# Reading a minibinder's interface with YhbY

Our target is the bacterial ribosome assembly RNA-binding protein YhbY: MRSLTGKQKRHLRGLGHHLNPVVQMGQKGTSEPLVLKVRHELRAHELIKIRVSSDCKASAKEAGAALAEQCDAQLVQVIGRMVLLYRGRTTDPEIELP

Our starting design is a 94-residue minibinder: SEEEERAAENFMARAERQLSRRLQREVRRLQGGSGVFDRRIAERAFERLKRETIADAYRENPEEGRLVTEAELEEDLENNREDALEDAKEALEN

Predicted structure:
């Protein structure tokens, strides 16, 4: 998957602002079940928000980077304990990037 | 609570957007004559504007600010430094 341009990241940040988190990362961090869940949600929606619980030892930035790598996704933004991840579908894409 | 988490997210997101807008304006003021982005100048502006933006955030939104430590807000703004610098560069050059 190619890196996002600055314009594409700004577009995705705008789309993600109002999203509710669909996945929560707890104290165990990036467990295999969590990674599989995140991959599933990315396939369903391409752009998702993940909540990193205050119980998680890793920072939201660290958790977001790890998830992006393990899910072959782009880390779009971290605000507080919220992580915005993007993985465009090659078949039937939902989001058009500028 | 979920309500408090949302308010904290909004507080930090507002500060980030304000810092980005301030940085874009300041970079244009400092480098608009040449139209050539100098990262060193932009980084110094970012450091100054970050401190000002943090102070303004707590002054303007004290109720939401009680949900976020100054250290947490600064970390969040730092997490977005590269995006803010890139946005300012594009704004200057385009």
């Amino acid at each position: 998957m190619r890196s996002l341009t600055g314009k594409q990241k700004r577009h995705l940040r705008g789309l993600g602002h109002h999203l509710n988190p669909v996945v929560q990362m707890g104290q165990k961090g990036t467990s295999e079940p969590l990674v599989l869940k995140v991959r599933h949600e990315l396939r369903a929606h391409e752009l998702i928000k993940i909540r990193v619980s205050s119980d998680c030892k890793a920072s939201a930035k660290e958790a977001g980077a790890a998830l992006a790598e393990q899910c072959d996704a782009q880390l779009v933004q971290v605000i507080g304990r919220m992580v915005l991840l993007y993985r465009g579908r090659t078949t039937d894409p939902e989001i058009e990037l500028p | 609570s979920e309500e408090e988490e949302r308010a904290a997210e909004n507080f930090m997101a507002r500060a980030e957007r304000q810092l980005s807008r301030r940085l874009q304006r300041e970079v244009r003021r400092l480098q608009g004559g040449s139209g050539v982005f100098d990262r060193r100048i932009a980084e110094r502006a970012f450091e100054r504007l970050k401190r000002e933006t943090i102070a303004d955030a707590y002054r303007e939104n004290p109720e939401e600010g009680r949900l976020v430590t100054e250290a947490e807000l600064e970390e969040d703004l730092e997490n977005n430094r590269e995006d803010a610098l890139e946005d300012a560069k594009e704004a200057l050059e385009n």

The site has two characters. Target residues K9, R10 and R13 form a positively charged helical patch, facing D83, D87 and E90 on the binder's helix 4. The target's strands offer hydrophobic I79 and M82, charged K49 and R51, and accessible backbone at V78 and the nearby loop residue G80. Binder helices 1 and 4 share this second surface.

Every structure and binding outcome here is a computed prediction, unsupported by experiment. Each round mutates the parent sequence, meaning the best design so far.

## Round 1

What's the likely effect of E5F + D76L? A large predicted loss in binding. In the parent sequence, E5 on helix 1 forms a salt bridge with target R51, while D76 on helix 4 rests against target I79 and hydrogen-bonds to the backbone of G80. Neither hydrophobic replacement can supply those polar interactions. The variant has no reliable docked position, however, and we cannot divide the blame.

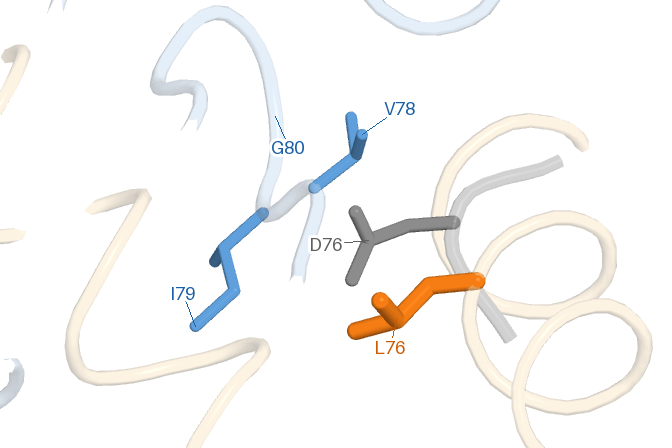
D76L beside target V78, I79 and G80, with the old side chain gray, the new one orange and target residues blue. Each close-up shows one of several predicted models, with close polar atoms joined by dashes; some don't hold up in repeat predictions, and the text doesn't count them.

## Round 2

E16R: keep or toss, binding-wise? Toss; predicted binding worsens sharply. E16 on helix 1 only grazes target Q77 and I79, yet with arginine the binder cannot be placed with confidence. A long, positive side chain may be unwelcome near so basic a surface, though the contacts do not establish that.

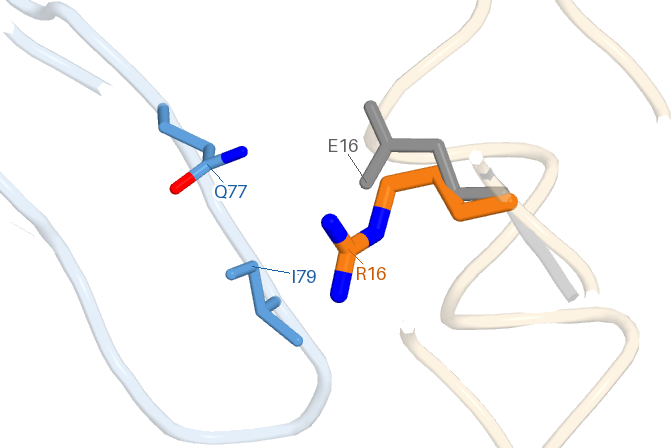
E16R with target Q77 and I79.

## Round 3

If N79W were adopted, would it be worth keeping? No, modelled binding declines. N79 on helix 4 lies against target K61. Tryptophan keeps that contact and reaches target V78, while binder R17 gains a hydrogen bond to target H17 and binder D76 a salt bridge to K61. These gains leave the decline unexplained: a busier interface need not be a better one.

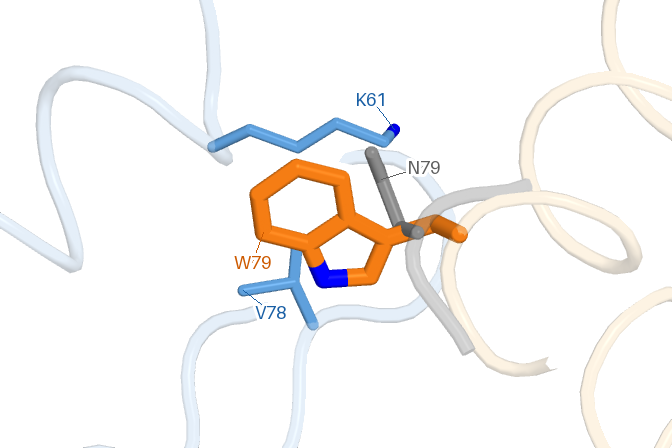
N79W near target K61 and V78.

## Round 4

Would the R17K variant lose grip on the target? No, its predicted grip stays about the same. R17 on helix 1 merely brushes target H17, and lysine keeps the charge without any lasting contact. There seems little to lose here, and the starting design remains the parent sequence.

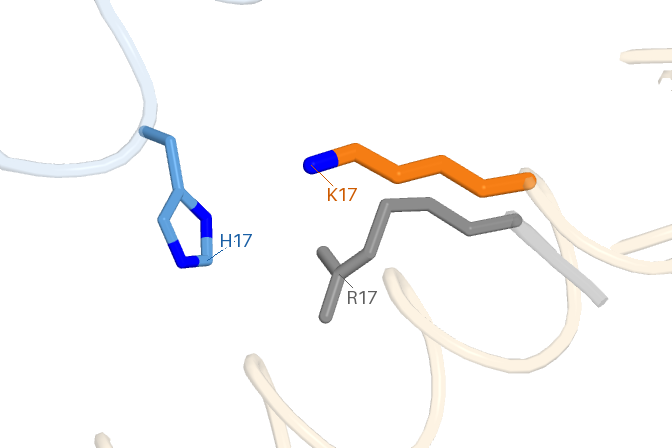
R17K beside target H17.

## Round 5

What's the likely effect of E9Y? A predicted gain in binding. E9 on helix 1 forms a salt bridge with target K49 and touches M82. Tyrosine hydrogen-bonds to that lysine and lies against both I79 and M82 of the target. A ring with a polar tip plausibly suits a hydrophobic patch edged by a charge. Binder E5 also gains contact with target M82, and binder E90 a hydrogen bond to the backbone of target K7. We carry E9Y forward.

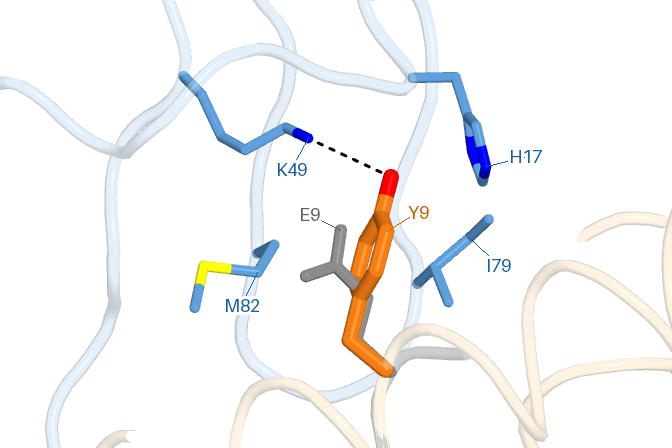
E9Y among target H17, K49, I79 and M82.

## Round 6

Y9W: keep or toss? Either; computed binding is essentially unaffected. Tryptophan still covers target I79 and M82, adds H17, and swaps the hydrogen bond to K49 for one to the I79 backbone. The contacts that binder E5 and E90 just gained disappear. The trades appear to cancel, so Y9 stays.

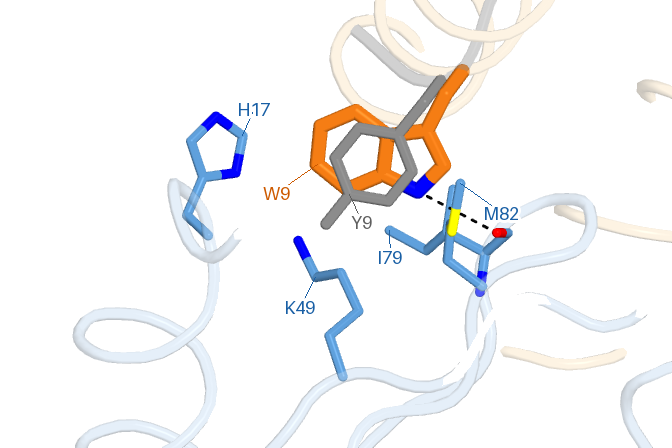
Y9W among target H17, K49, I79 and M82.

## Round 7

Would D76L alone be worth keeping for binding purposes? No, predicted binding declines. Leucine still meets target I79, but its side chain cannot hydrogen-bond to the G80 backbone. Binder N80 also loses its bond to the backbone of target V78, and binder E5 its packing against target R51 and M82. This suggests that a polar group at position 76 helps seat the wider interface.

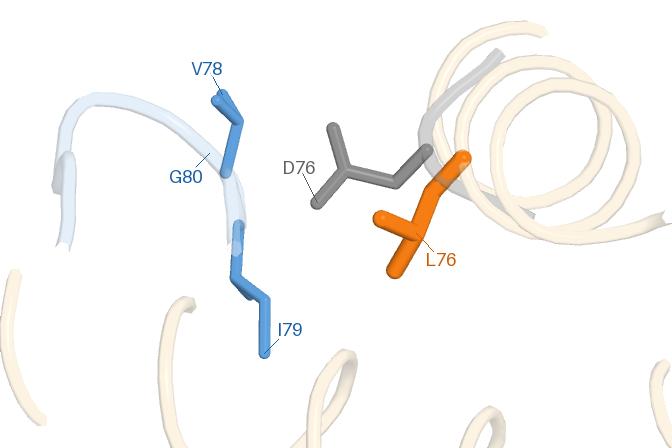
D76L with target V78, I79 and G80.

## Round 8

If the D87Y variant were made, would it lose grip? No, its modelled grip is much the same. On helix 4, tyrosine trades salt bridges with target R10 and R13 for packing against G6 and R10. Binder E16 and N80 pick up target R13, perhaps compensating, although binder E90 loses its bridge to R10. We retain D87.

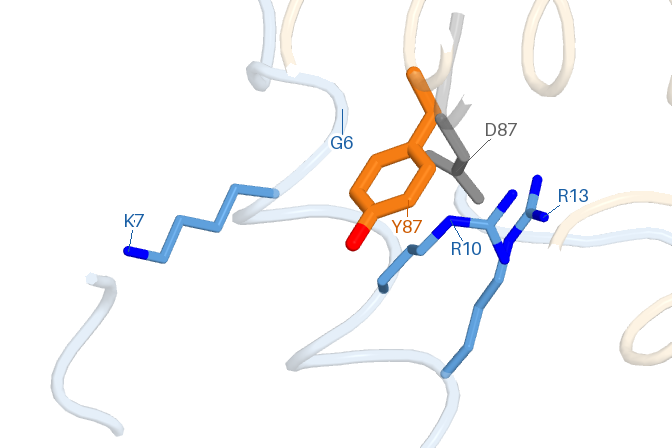
D87Y near target G6, K7, R10 and R13.

## Round 9

What should we expect from D76R + N80D? A large loss in predicted binding, with no dependable bound arrangement. Binder D76 and N80 normally hydrogen-bond to the target backbone at G80 and V78, respectively. Arginine is much longer than aspartate and oppositely charged, while aspartate lacks asparagine's hydrogen-bond donor. Either mutation could disrupt this stretch.

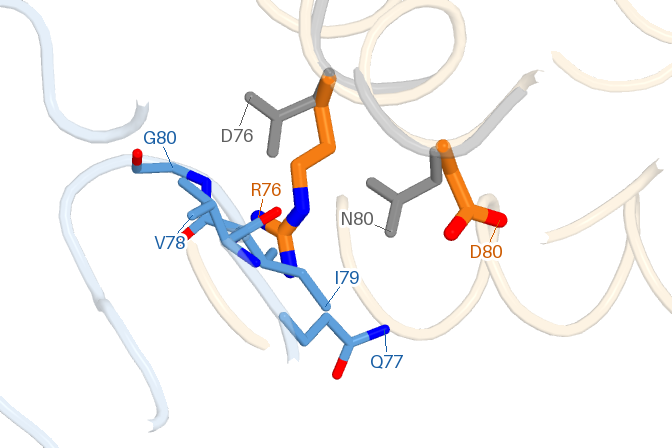
D76R + N80D, overlaid on the parent sequence's pose, with target Q77, V78, I79 and G80.

## Round 10

A13G + D83S: keep or toss, binding-wise? Toss; computed binding worsens. On helix 1, glycine gives up most of alanine's contact with target I79 and may make the helix less stable. On helix 4, serine forfeits the salt bridges to target K9 and R13. Both are plausible costs, and this round cannot separate them.

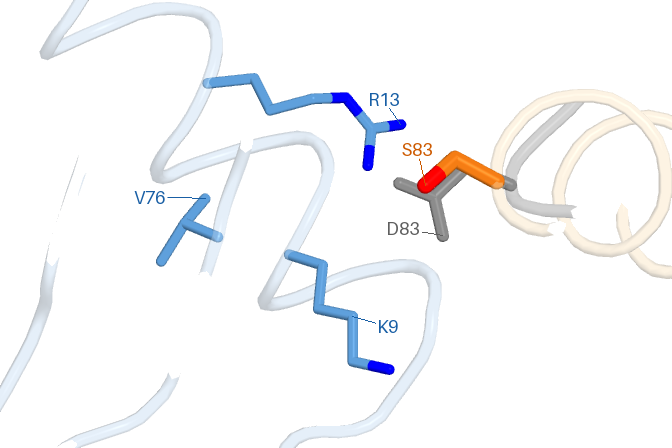
D83S with target K9, R13 and V76.

## Round 11

If E16I were adopted, would it be worth keeping? Yes, predicted binding improves greatly. Glutamate here hardly reaches target Q77, whereas isoleucine settles against target I79. A compact hydrophobic side chain probably covers that residue without the cost of bringing a charge beside it, which also fits arginine's poor showing. E16I joins E9Y in the parent sequence.

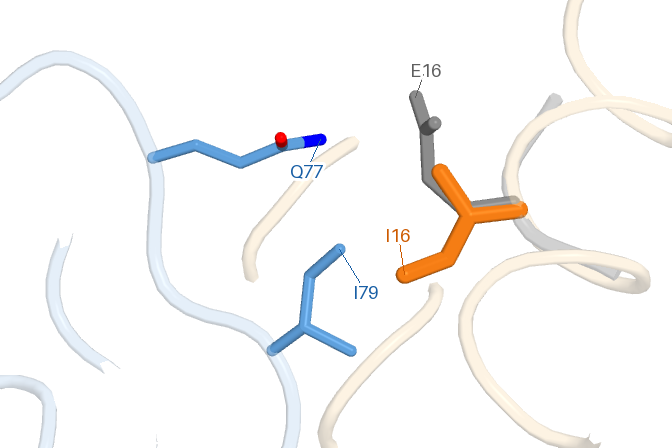
E16I beside target Q77 and I79.

## Round 12

Would the I16Y + D76W variant lose grip on the target? Yes, its predicted grip loosens drastically, and no convincing complex emerges. Binder I16 and D76 both touch target I79, so large rings may crowd it. The aspartate that bonds to the backbone of target G80 is also gone. Neither mutation is tested alone.

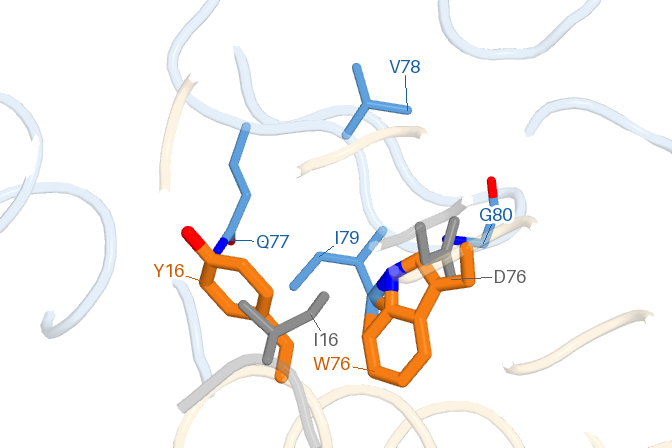
I16Y + D76W around target Q77, V78, I79 and G80.

## Round 13

What's the likely effect of D76N? No real change in modelled binding. Asparagine loses the packing against target I79 but preserves the hydrogen bond to the G80 backbone. Compare leucine, which does the reverse and fares worse: the bond seems to matter more than that packing or the negative charge. The parent sequence keeps D76.

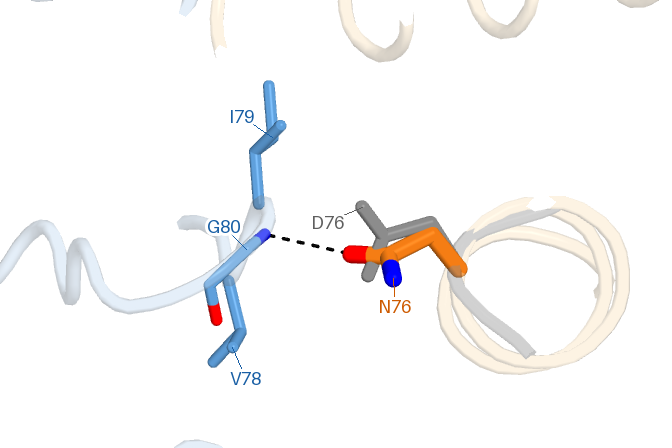
D76N with target V78, I79 and G80.

## Round 14

N80Y + E86H: keep or toss? Toss; binding is predicted to worsen. Binder N80 hydrogen-bonds to target Q77 and the V78 backbone, and tyrosine exchanges these for a glancing touch on target R13. Farther along helix 4, position 86 only skims target G6 with either side chain. N80Y is thus the likelier cause, though it is not isolated.

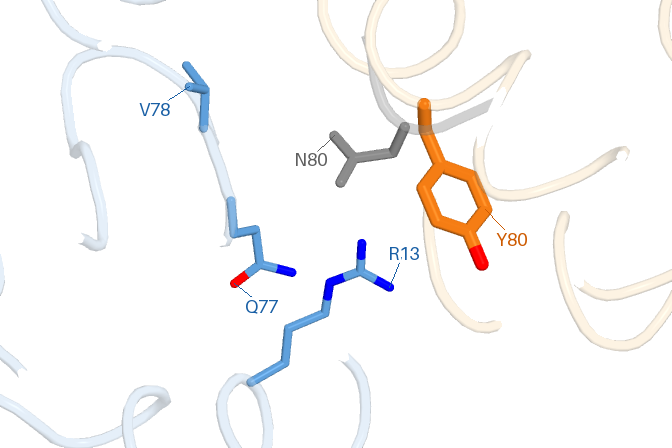
N80Y near target R13, Q77 and V78.

## Round 15

With I16 in the binder, would Y9W be worth keeping? Not especially; computed binding barely changes. Tryptophan again contacts target H17, I79 and M82, bonding to the I79 backbone in place of K49. The two aromatics look comparable in both backgrounds, and we stay with tyrosine.

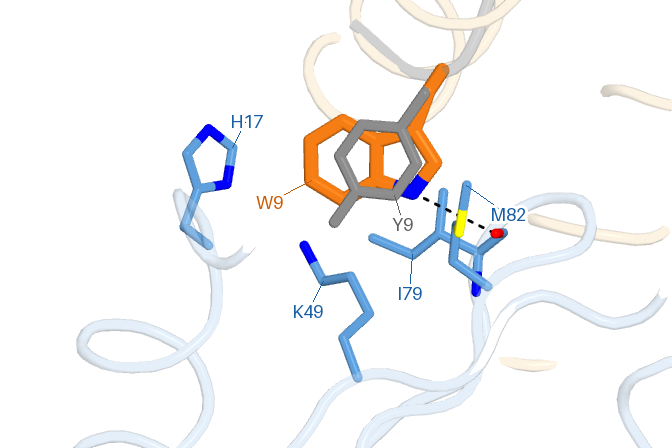
Y9W beside target H17, K49, I79 and M82.

## Round 16

If the M12F + D83Y variant were made, would it lose grip? Yes, its expected grip is far looser. Position 12 on helix 1 sits against target G80 either way. Tyrosine at binder position 83 contacts target R13, V76 and Q77 and bonds to the L75 and V76 backbone, but sacrifices the salt bridges to K9 and R13. Lost charge pairing may outweigh the gains, even with binder E86 taking up K9, although M12F could also contribute.

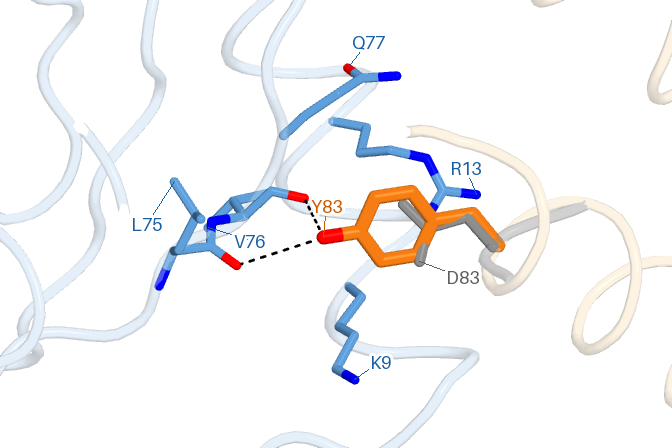
D83Y among target K9, R13, L75, V76 and Q77.

## Round 17

What's the likely effect of D76V + D87A? A steep fall in predicted binding. Valine loses the hydrogen bond to target G80, and alanine the salt bridges to target R10 and R13. Binder N80 also releases target Q77 and V78. Since D87Y is tolerated, we might suspect valine, but alanine lacks tyrosine's replacement packing, so the question stays open.

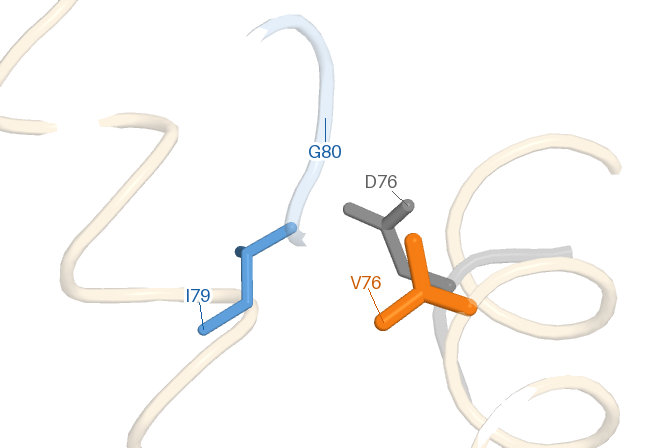
D76V beside target I79 and G80.

## Round 18

D76T + E90D: keep or toss, binding-wise? Keep; modelled binding improves. Threonine, shaped like valine but carrying a hydroxyl, maintains both the packing against target I79 and the bond to the G80 backbone. The shorter acid at binder position 90 still pairs with target R10.

With these direct contacts preserved, the benefit may come from a subtle reseating: binder Y9 now meets target H17, binder N79 meets target K61, and binder E86 bridges to target K9, although binder A13 and D83 lose some packing. We carry both mutations forward without crediting either alone.

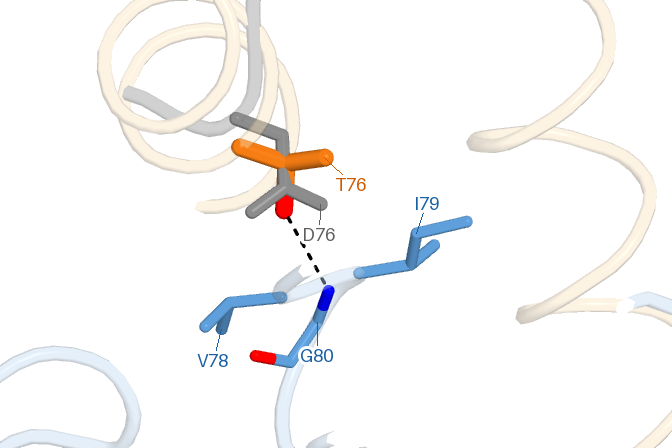
D76T with target V78, I79 and G80.

## Round 19

If A13F + T76L were adopted, would it be worth keeping? No, predicted binding declines severely. Phenylalanine makes fuller contact with target H17 and I79, but leucine loses the bond to target G80 and scarcely reaches V78 and I79. Binder R6 also lets go of target N20, and binder Y9 loses packing against target H17 and K49. Leucine's earlier showing makes it a suspect, though the new ring may also displace helix 1.

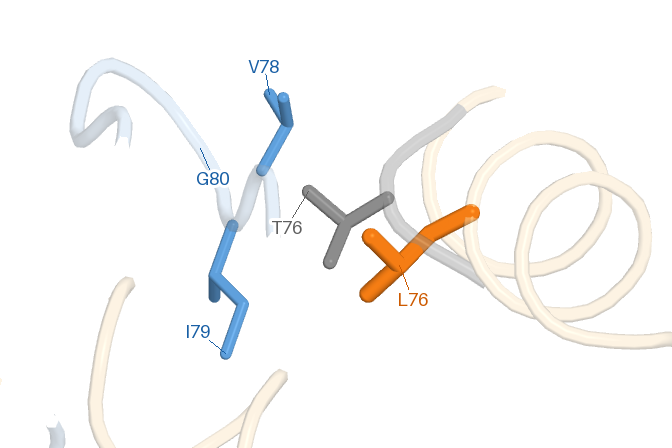
T76L with target V78, I79 and G80.

## What does YhbY want from a binder?

The best design overall carries E9Y + E16I + D76T + E90D, with a confidently modelled interface and far better predicted binding than the start: SEEEERAAYNFMARAIRQLSRRLQREVRRLQGGSGVFDRRIAERAFERLKRETIADAYRENPEEGRLVTEAELEETLENNREDALEDAKDALEN

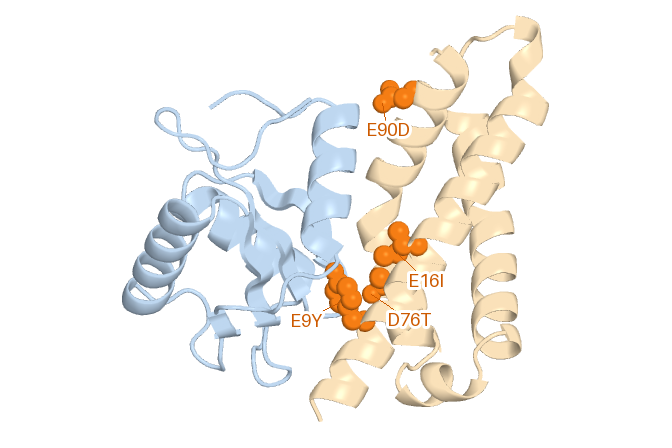
The whole final complex, with the target pale blue, the binder pale orange and the side chains of E9Y, E16I, D76T and E90D as orange spheres.

On binder helix 1, the predictions favor covering the target's hydrophobic patch: tyrosine or tryptophan at position 9 over I79 and M82, and isoleucine at position 16 against I79. Arginine at 16 is one to avoid.

On binder helix 4, they favor small polar side chains that reach the target backbone. Threonine, aspartate or asparagine at position 76 bonds to target G80, and asparagine at 80 bonds to target V78 and the Q77 side chain. Farther along, acids at binder positions 83, 86, 87 and 90 complement target K9, R10 and R13, although 87 also tolerates tyrosine.

The predictions disfavor leucine at binder position 76 and tryptophan at 79. On the weaker evidence of paired mutations, they also discourage valine or large side chains at 76, and replacing binder N80 or D83. Hydrophobic contact looks most useful where it can be added while the backbone hydrogen bonds stay intact.